# Changing a minibinder against ribosomal protein L22 like 1

The target is ribosomal protein L22 like 1.

Target sequence: SLIARQAFKMAPKKDKKPKKSTWKFNLDLTHPVEDGIFDSGNFEQFLREKVKVNGKTGNLGNVVHIERFKNKIIVVSEKQFSKRYLKYLTKKYLKKNNLRDWLRVVASDKETYELRYFQISQDEDESESED

Starting binder sequence: QLEYFSPKELEERVNLYATMHRIYWRRAGKEQAERVYRFFKRRWGKKNPELMARLLVLVKKIIAEEEARQ

Backbone model:
Amino acid sequence: SLIARQAFKMAPKKDKKPKKSTWKFNLDLTHPVEDGIFDSGNFEQFLREKVKVNGKTGNLGNVVHIERFKNKIIVVSEKQFSKRYLKYLTKKYLKKNNLRDWLRVVASDKETYELRYFQISQDEDESESED
Amino acid sequence: QLEYFSPKELEERVNLYATMHRIYWRRAGKEQAERVYRFFKRRWGKKNPELMARLLVLVKKIIAEEEARQ
């Protein structure tokens, strides 16, 4: 009994690590949603339809989970999923919905993007020539 | 080079741009709102003069309304 407990403690689970990892990213949509110009539910559905798994859209299954909470979108993937891929899809959505002139996708930390409003510096505003 | 919008697309863009001007005014202030408007006027003035003409009418109205609220 004592020997069996010792073998149990030392043997299981250490010898084999699952080969898959989990990727988790966030999109903070707070300001545009509060201002009434961004539909987070529509965006969530767009992501569900456009994220590719094994080269196919509409194929999330148990591999990619997308949820919406308090004006944020959370994406959790059991397969390789880059932060840059999320940015690409977000920019595509913004362009489709005529928001690209107004909103920028900005990294707020290493696992989070935020939608921020476009801003123009005084120097850019005063320019009258092509840059 | 002109960029055509259907009547529905034009109406949607005009309404969005007017809404955005109000948002900029309230979140970033009058100066930033005016900078953004001038930037988009330069971008769209030659491409869609009708869009800009309608937007100008609404922007003037919005400025008057926001100044009266102060």
């Amino acid at each position: 009994s004592l020997i069996a407990r010792q073998a149990f403690k030392m043997a299981p689970k250490k010898d084999k690590k699952p080969k898959k990892s989990t990727w988790k990213f966030n999109l903070d949509l707070t300001h545009p949603v509060e201002d009434g110009i961004f539909d987070s539910g529509n965006f969530e559905q767009f992501l569900r339809e456009k994220v590719k798994v094994n080269g196919k859209t509409g194929n999330l299954g148990n591999v990619v989970h997308i949820e919406r909470f308090k004006n944020k979108i959370i994406v959790v993937s059991e397969k390789q999923f880059s932060k840059r891929y999320l940015k690409y899809l977000t920019k595509k959505y913004l362009k489709k919905n005529n928001l690209r002139d107004w909103l920028r996708v900005v990294a707020s930390d290493k696992e989070t993007y935020e939608l921020r409003y476009f801003q123009i510096s005084q120097d850019e505003d005063e320019s009258e020539s092509e840059d | 080079q002109l960029e055509y919008f259907s009547p529905k697309e034009l109406e949607e863009r005009v309404n969005l741009y007017a809404t955005m001007h109000r948002i900029y005014w309230r979140r970033a202030g009058k100066e930033q709102a005016e900078r953004v408007y001038r930037f988009f006027k330069r971008r769209w003035g030659k491409k869609n003069p009708e869009l800009m003409a309608r937007l100008l009418v609404l922007v003037k109205k919005i400025i008057a309304e926001e100044e009266a609220r102060q």

All structures and outcomes here are computed predictions, untested by experiment.

## Round 1: Y4K and R35K

Problem: Is there any binding benefit from the binder changes Y4K and R35K?

Solution: No predicted benefit and no harm relative to the parent, meaning the best design so far. Binder position 4 lies in a loop and has no lasting target contact either way. In helix 2, R35 hydrogen-bonds to the backbone of target I120 and rests against I120, S121, Q122 and D125. The shorter lysine keeps only the packing on I120, apparently at little cost. The starting design remains the parent.

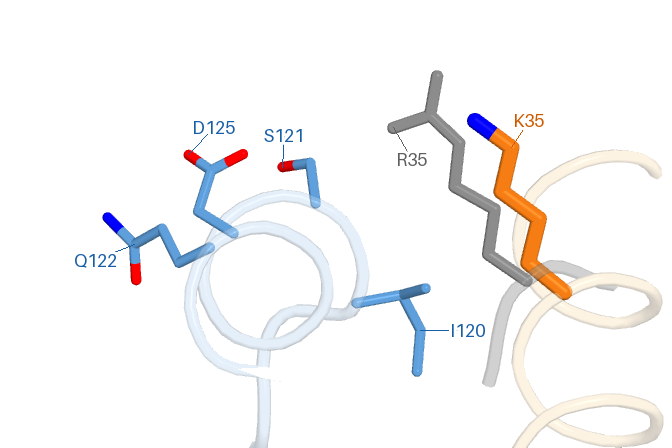
R35K with target I120, S121, Q122 and D125, showing the old side chain in gray, the new one in orange and target residues in blue. These views use one predicted model apiece and draw its polar contacts as dashes; some don't hold up in repeat predictions, and the text doesn't count them.

## Round 2: I23W

Problem: Does I23W leave the target bound more firmly than the parent does?

Solution: No, about as firmly, by prediction. In binder helix 1, I23 lies against target D35, I37 and Y117. Tryptophan gives up I37 but hydrogen-bonds to D35. Meanwhile, binder R27 loses its packing on target H31 and Y117, and binder R35 loses its backbone hydrogen bond. Gains and losses may cancel, and I23 stays.

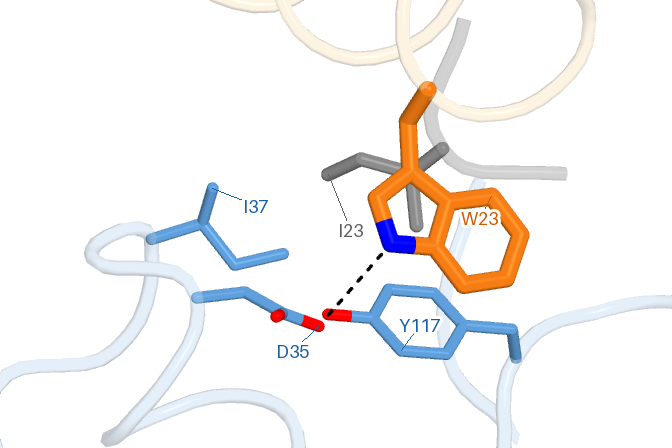
I23W beside target D35, I37 and Y117.

## Round 3: Y17I and F39E

Problem: In what direction, if any, would Y17I and F39E move binding?

Solution: Predicted binding stays put. In helix 1, isoleucine preserves binder Y17's contact with target W102 but has no hydroxyl to bond with D101. In helix 2, glutamate retains binder F39's contact with target I120 and loses F118. Neither aromatic ring seems essential, and the parent is unchanged.

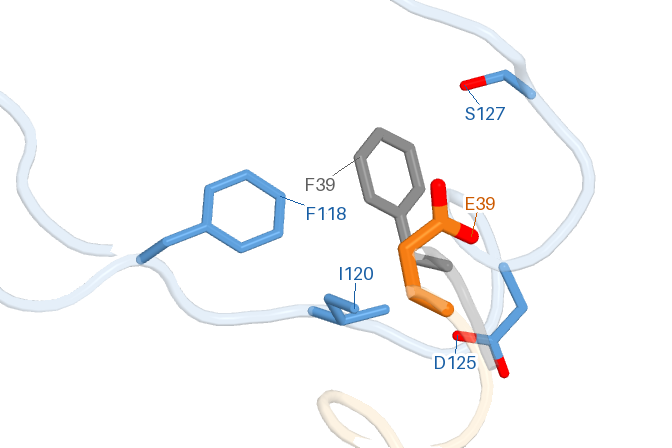
F39E with target F118, I120, D125 and S127.

## Round 4: M20I and R43K

Problem: Does binding gain anything from M20I and R43K?

Solution: Yes, there is a predicted benefit. In binder helix 1, M20 touches target I37, W102 and Y117, whereas isoleucine meets only W102. Binder L16 and T19 now pick up target I37. In helix 2, R43 only grazes target D101, while lysine forms a salt bridge with it.

Binder Q32 also gains a hydrogen bond to the target's I120 backbone, although binder L16 leaves target W102 and binder F39 leaves target F118 and I120. The charge pairing, the repacking or both could account for the gain. Both changes carry forward.

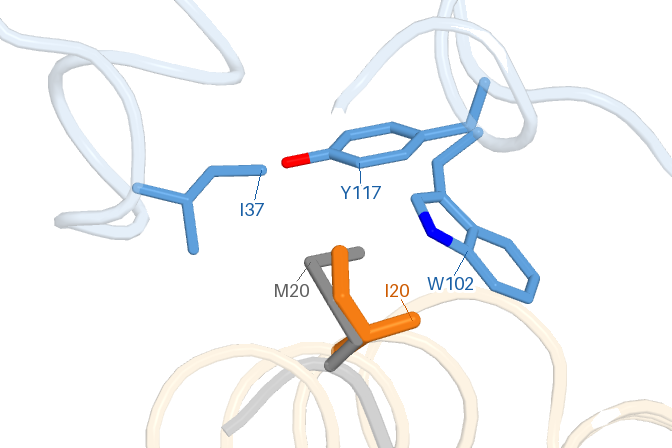
M20I with target I37, W102 and Y117.

## Round 5: I23V and Q32F

Problem: I'm curious whether I23V and Q32F give a firmer hold on the target than the new parent has.

Solution: No, the predicted hold is weaker. The smaller valine keeps target D35 and Y117 but misses I37. In helix 2, phenylalanine cannot make binder Q32's hydrogen bond to the target backbone and only brushes target Q119. A salt bridge from binder R42 to target D125 also disappears. Either change could be responsible, and neither is kept.

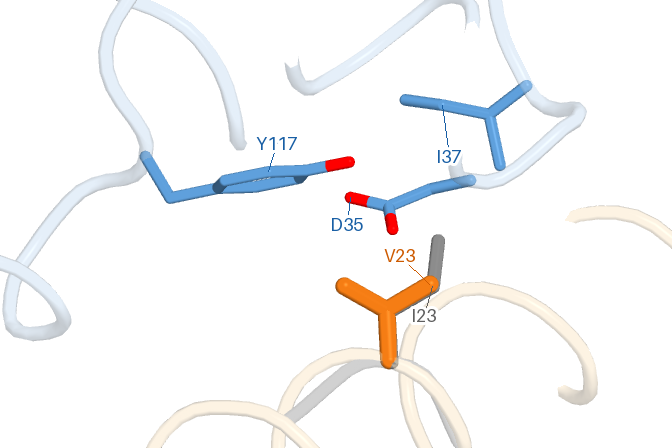
I23V near target D35, I37 and Y117, with the old binder laid onto the new pose.

## Round 6: R13E and Y24F

Problem: Which way, if any, would R13E and Y24F shift binding?

Solution: Sharply downward, in the prediction. Both sit in binder helix 1. R13 hydrogen-bonds to target N98, while glutamate finds no stable partner, and nearby binder L16 loses target I37, N98 and L99. Phenylalanine at 24 rests on target W102, Y117 and I120, but lacks the hydroxyl that links tyrosine to the F118 backbone. The helix plausibly loses an anchor at each position, though their shares cannot be separated. Both changes are dropped.

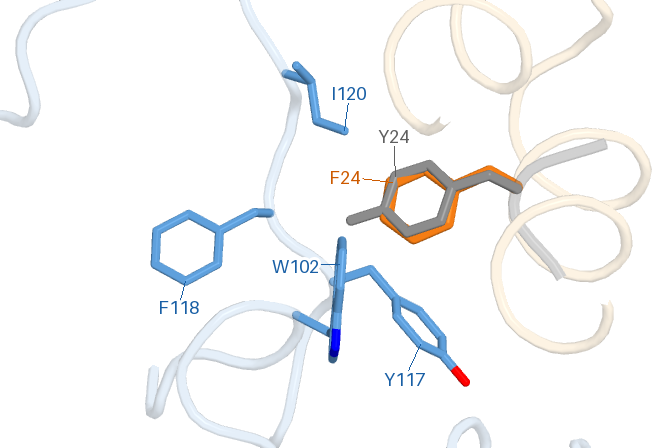
Y24F among target W102, Y117, F118 and I120.

## Round 7: I23Y and R35M

Problem: Any binding benefit from I23Y and R35M?

Solution: None. The pair is a large predicted liability. In the parent, I23 sits against target D35, I37 and Y117, and R35 bonds to the target's I120 backbone. Tyrosine adds bulk, and methionine removes a charged hydrogen-bond donor. The variant cannot be placed reliably on the target, however, so there are no new contacts to explain the result. The parent stands.

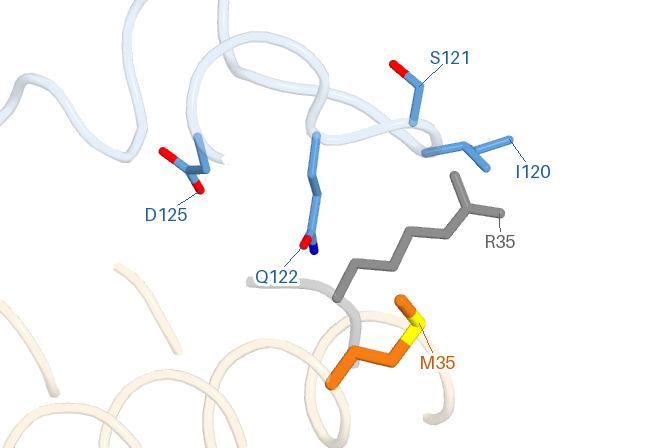
R35M with target I120, S121, Q122 and D125.

## Round 8: R35K

Problem: Is the target bound more firmly with R35K alone?

Solution: No, just as firmly in the model. Lysine keeps contact with target I120 and Q122, losing D125 and the backbone hydrogen bond. Elsewhere, binder R27 gains a hydrogen bond to target H31. As in round 1, either long, positive side chain seems adequate beside this target loop. R35 stays.

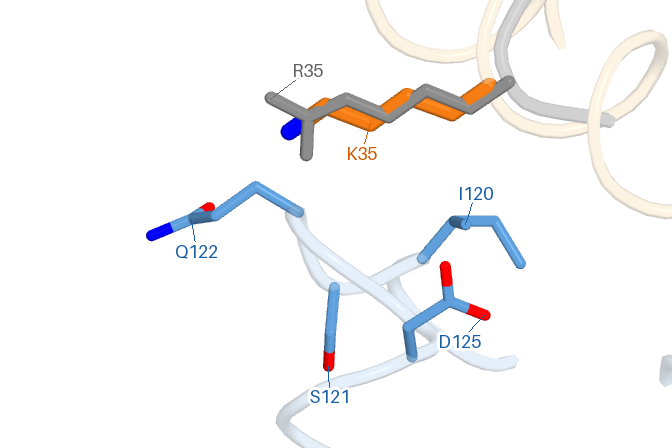
R35K alongside target I120, S121, Q122 and D125.

## Round 9: F40K

Problem: In what direction, if any, does F40K move binding?

Solution: Downward, as computed. In binder helix 2, F40 leans on target W102. Lysine still touches W102 and adds a salt bridge and a backbone hydrogen bond with target D101. However, binder Q32 and R35 lose their bonds to the target's I120 backbone, and binder T19 loses target I37. A charge here may win local contacts at the expense of the wider fit. The change is not kept.

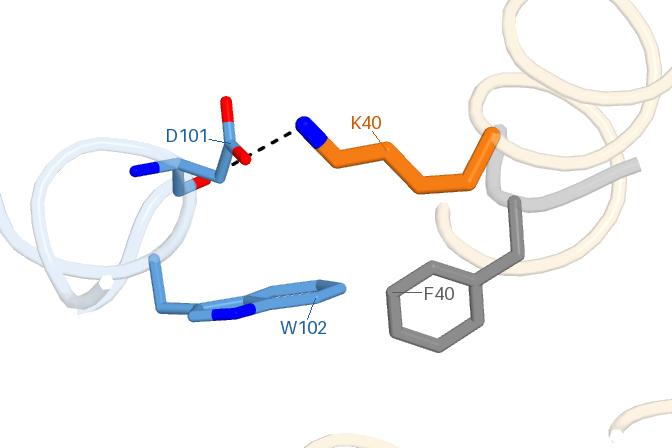
F40K beside target D101 and W102.

## Round 10: I20Y and R38N

Problem: Do I20Y and R38N bring any binding benefit?

Solution: None. Together they are predicted to be a severe liability. Binder I20 touches only target W102, while tyrosine also reaches I37 and Y117. Along the same helix, binder R13 loses its hydrogen bond to target N98, and binder L16 loses target I37 and N98, suggesting that the large ring displaces them. In helix 2, asparagine gives up binder R38's salt bridge to target D125, which may also contribute. Neither change carries forward.

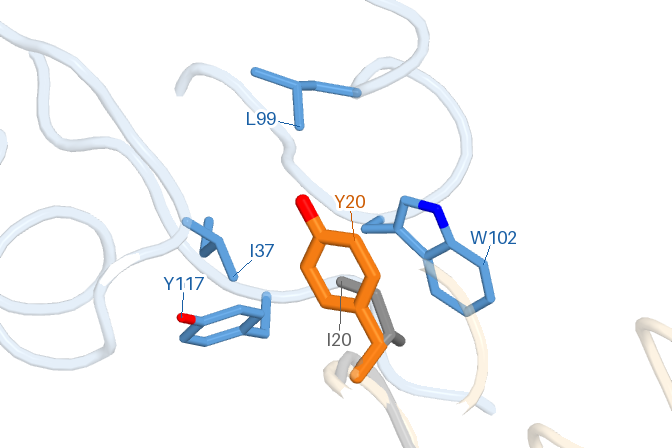
I20Y among target I37, L99, W102 and Y117.

## Round 11: Y24M

Problem: I'd appreciate your insight: does Y24M leave the target more firmly bound?

Solution: No, far less firmly, by prediction. Binder Y24 lies against target Y117 and F118 and hydrogen-bonds to the F118 backbone. Methionine keeps only Y117, and binder Q32 loses its bond to the target backbone too. This single change suggests that a ring presenting a hydroxyl matters here, which also fits round 6. Y24 stays.

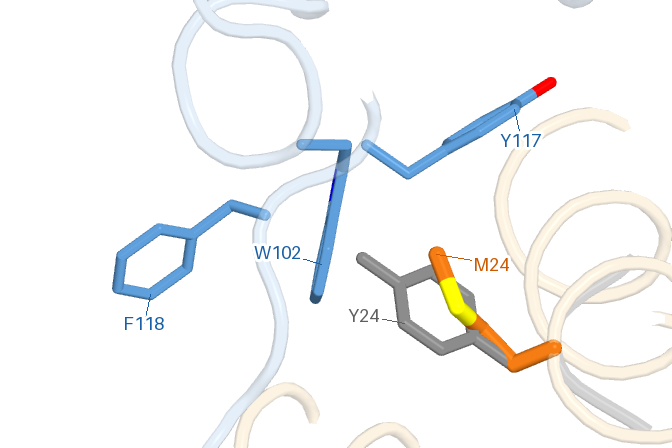
Y24M with target W102, Y117 and F118.

## Round 12: I23M

Problem: Where, if anywhere, would I23M take binding?

Solution: Steeply downward in the model. Methionine retains target D35 and Y117 but loses I37, while binder F39 gains target I120. The contacts do not explain so large a drop, since tryptophan also loses I37, on an earlier parent, without a penalty. The parent keeps I23.

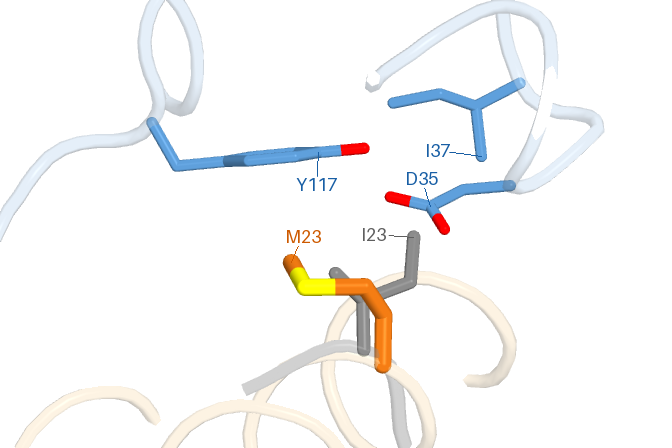
I23M near target D35, I37 and Y117.

## Round 13: T19S

Problem: Is there any binding benefit from T19S?

Solution: Yes, a predicted benefit. In binder helix 1, T19 rests against target I37. Serine, a methyl group smaller, hardly reaches it, and no new contact appears elsewhere. The contacts leave the improvement unexplained. T19S joins the parent.

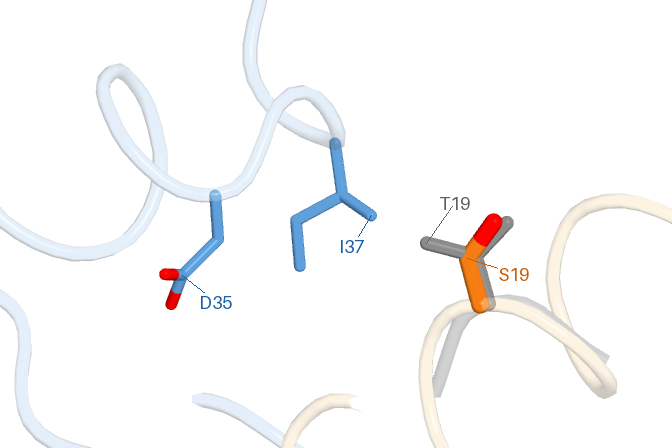
T19S beside target D35 and I37.

## Round 14: R22K and R27Y

Problem: Do R22K and R27Y leave the target held more firmly than the parent does?

Solution: No, less firmly, as modelled. Both lie in binder helix 1, where position 22 makes no lasting target contact with either side chain. R27 lies along target H31 and Y117 and forms a salt bridge with D35. Tyrosine keeps Y117 and hydrogen-bonds to D35, but loses H31 and the charge pairing. That is the likelier cause, although R27Y is not tried alone. Both changes are dropped.

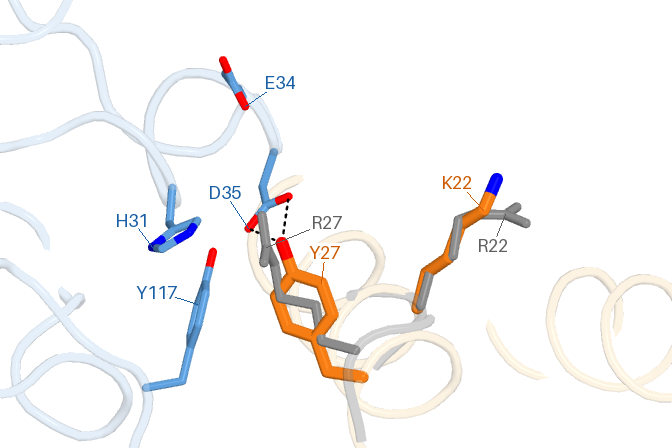
R27Y and R22K with target H31, E34, D35 and Y117.

## Round 15: S19D and F39Y

Problem: In what direction, if any, would S19D and F39Y move binding?

Solution: In neither, as predicted binding holds level. Aspartate at binder position 19 makes fuller contact with target I37 than serine does. Binder F39, which in this parent rests on target D101 and W102, becomes a tyrosine that keeps W102 and hydrogen-bonds to D101. The new bond may merely replace one with water. The parent is unchanged.

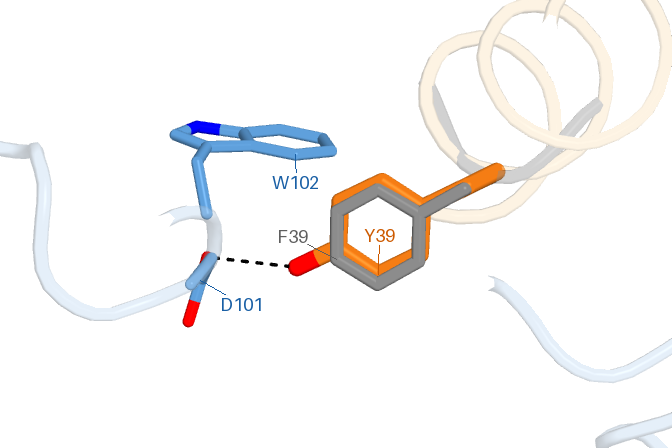
F39Y next to target D101 and W102.

## Round 16: F40I

Problem: Does F40I offer any binding benefit?

Solution: Yes, a computed benefit. Isoleucine meets target W102, as phenylalanine does. Binder Y17 now also settles against W102, and binder R42 forms a salt bridge with target D123, although binder R35 loses a hydrogen bond to target Q122. A smaller nonpolar side chain may let its neighbors fit better without the charge that lysine brings. F40I carries forward.

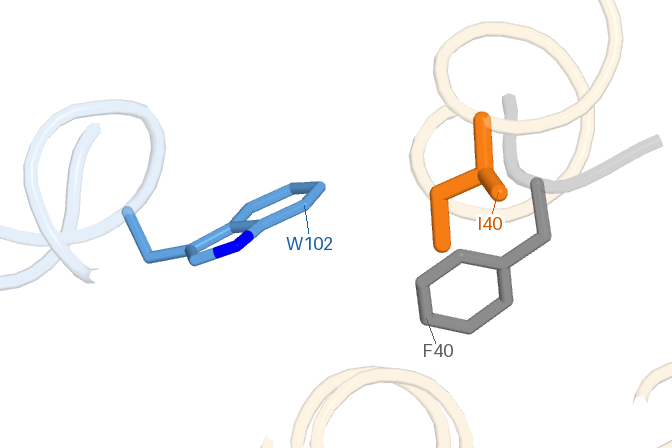
F40I with target W102.

## Round 17: F39N

Problem: I'm curious whether F39N leaves the target bound more firmly.

Solution: No, about as firmly, by prediction. Asparagine gives up binder F39's packing on target D101 and W102 and only skims I120. Together with rounds 3 and 15, this suggests that position 39 contributes little despite touching the target. F39 stays.

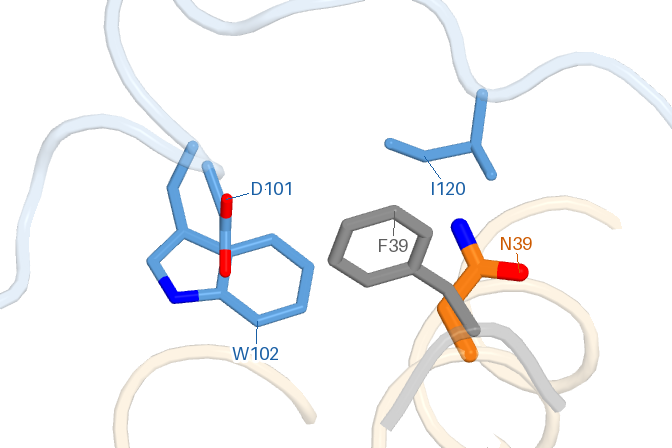
F39N with target D101, W102 and I120.

## The resulting design

The best design overall carries M20I, R43K, T19S and F40I. It is predicted to bind far better than the start, with a confidently modelled interface.

Final binder sequence: QLEYFSPKELEERVNLYASIHRIYWRRAGKEQAERVYRFIKRKWGKKNPELMARLLVLVKKIIAEEEARQ

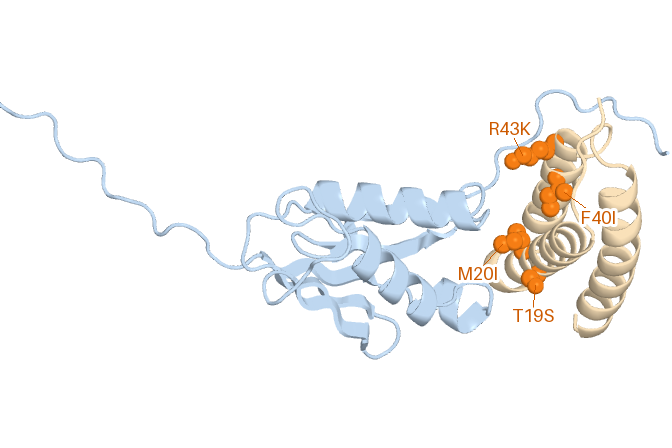
The whole final complex, with the target in pale blue, the binder in pale orange and side chains that differ from the start as orange spheres.

## What does this target want from a binder?

The predictions favor nonpolar packing around target W102, supplied by binder Y17, I20, V36 and I40, and against target I37, supplied by binder L16 and I23. Isoleucine does better than phenylalanine at 40, and serine better than threonine at 19.

They also favor well-placed polar groups around that patch. The clearest case is binder Y24, whose hydroxyl reaches the target's F118 backbone. Binder R13 hydrogen-bonds to target N98, and binder Q32 and R35 to the target's I120 backbone. The binder's positive R27, R42 and K43 pair with target D35, D123 and D101, respectively, though K43's benefit is seen only together with I20. Binder position 35 accepts lysine, and 39 tolerates varied chemistry.

The predictions argue against methionine at binder position 23 or 24 and lysine at 40. With less certainty, because these changes come in pairs, they also discourage a bulky ring at 20, a negative charge at 13, a neutral residue at 27 and the loss of hydrogen bonding at 32.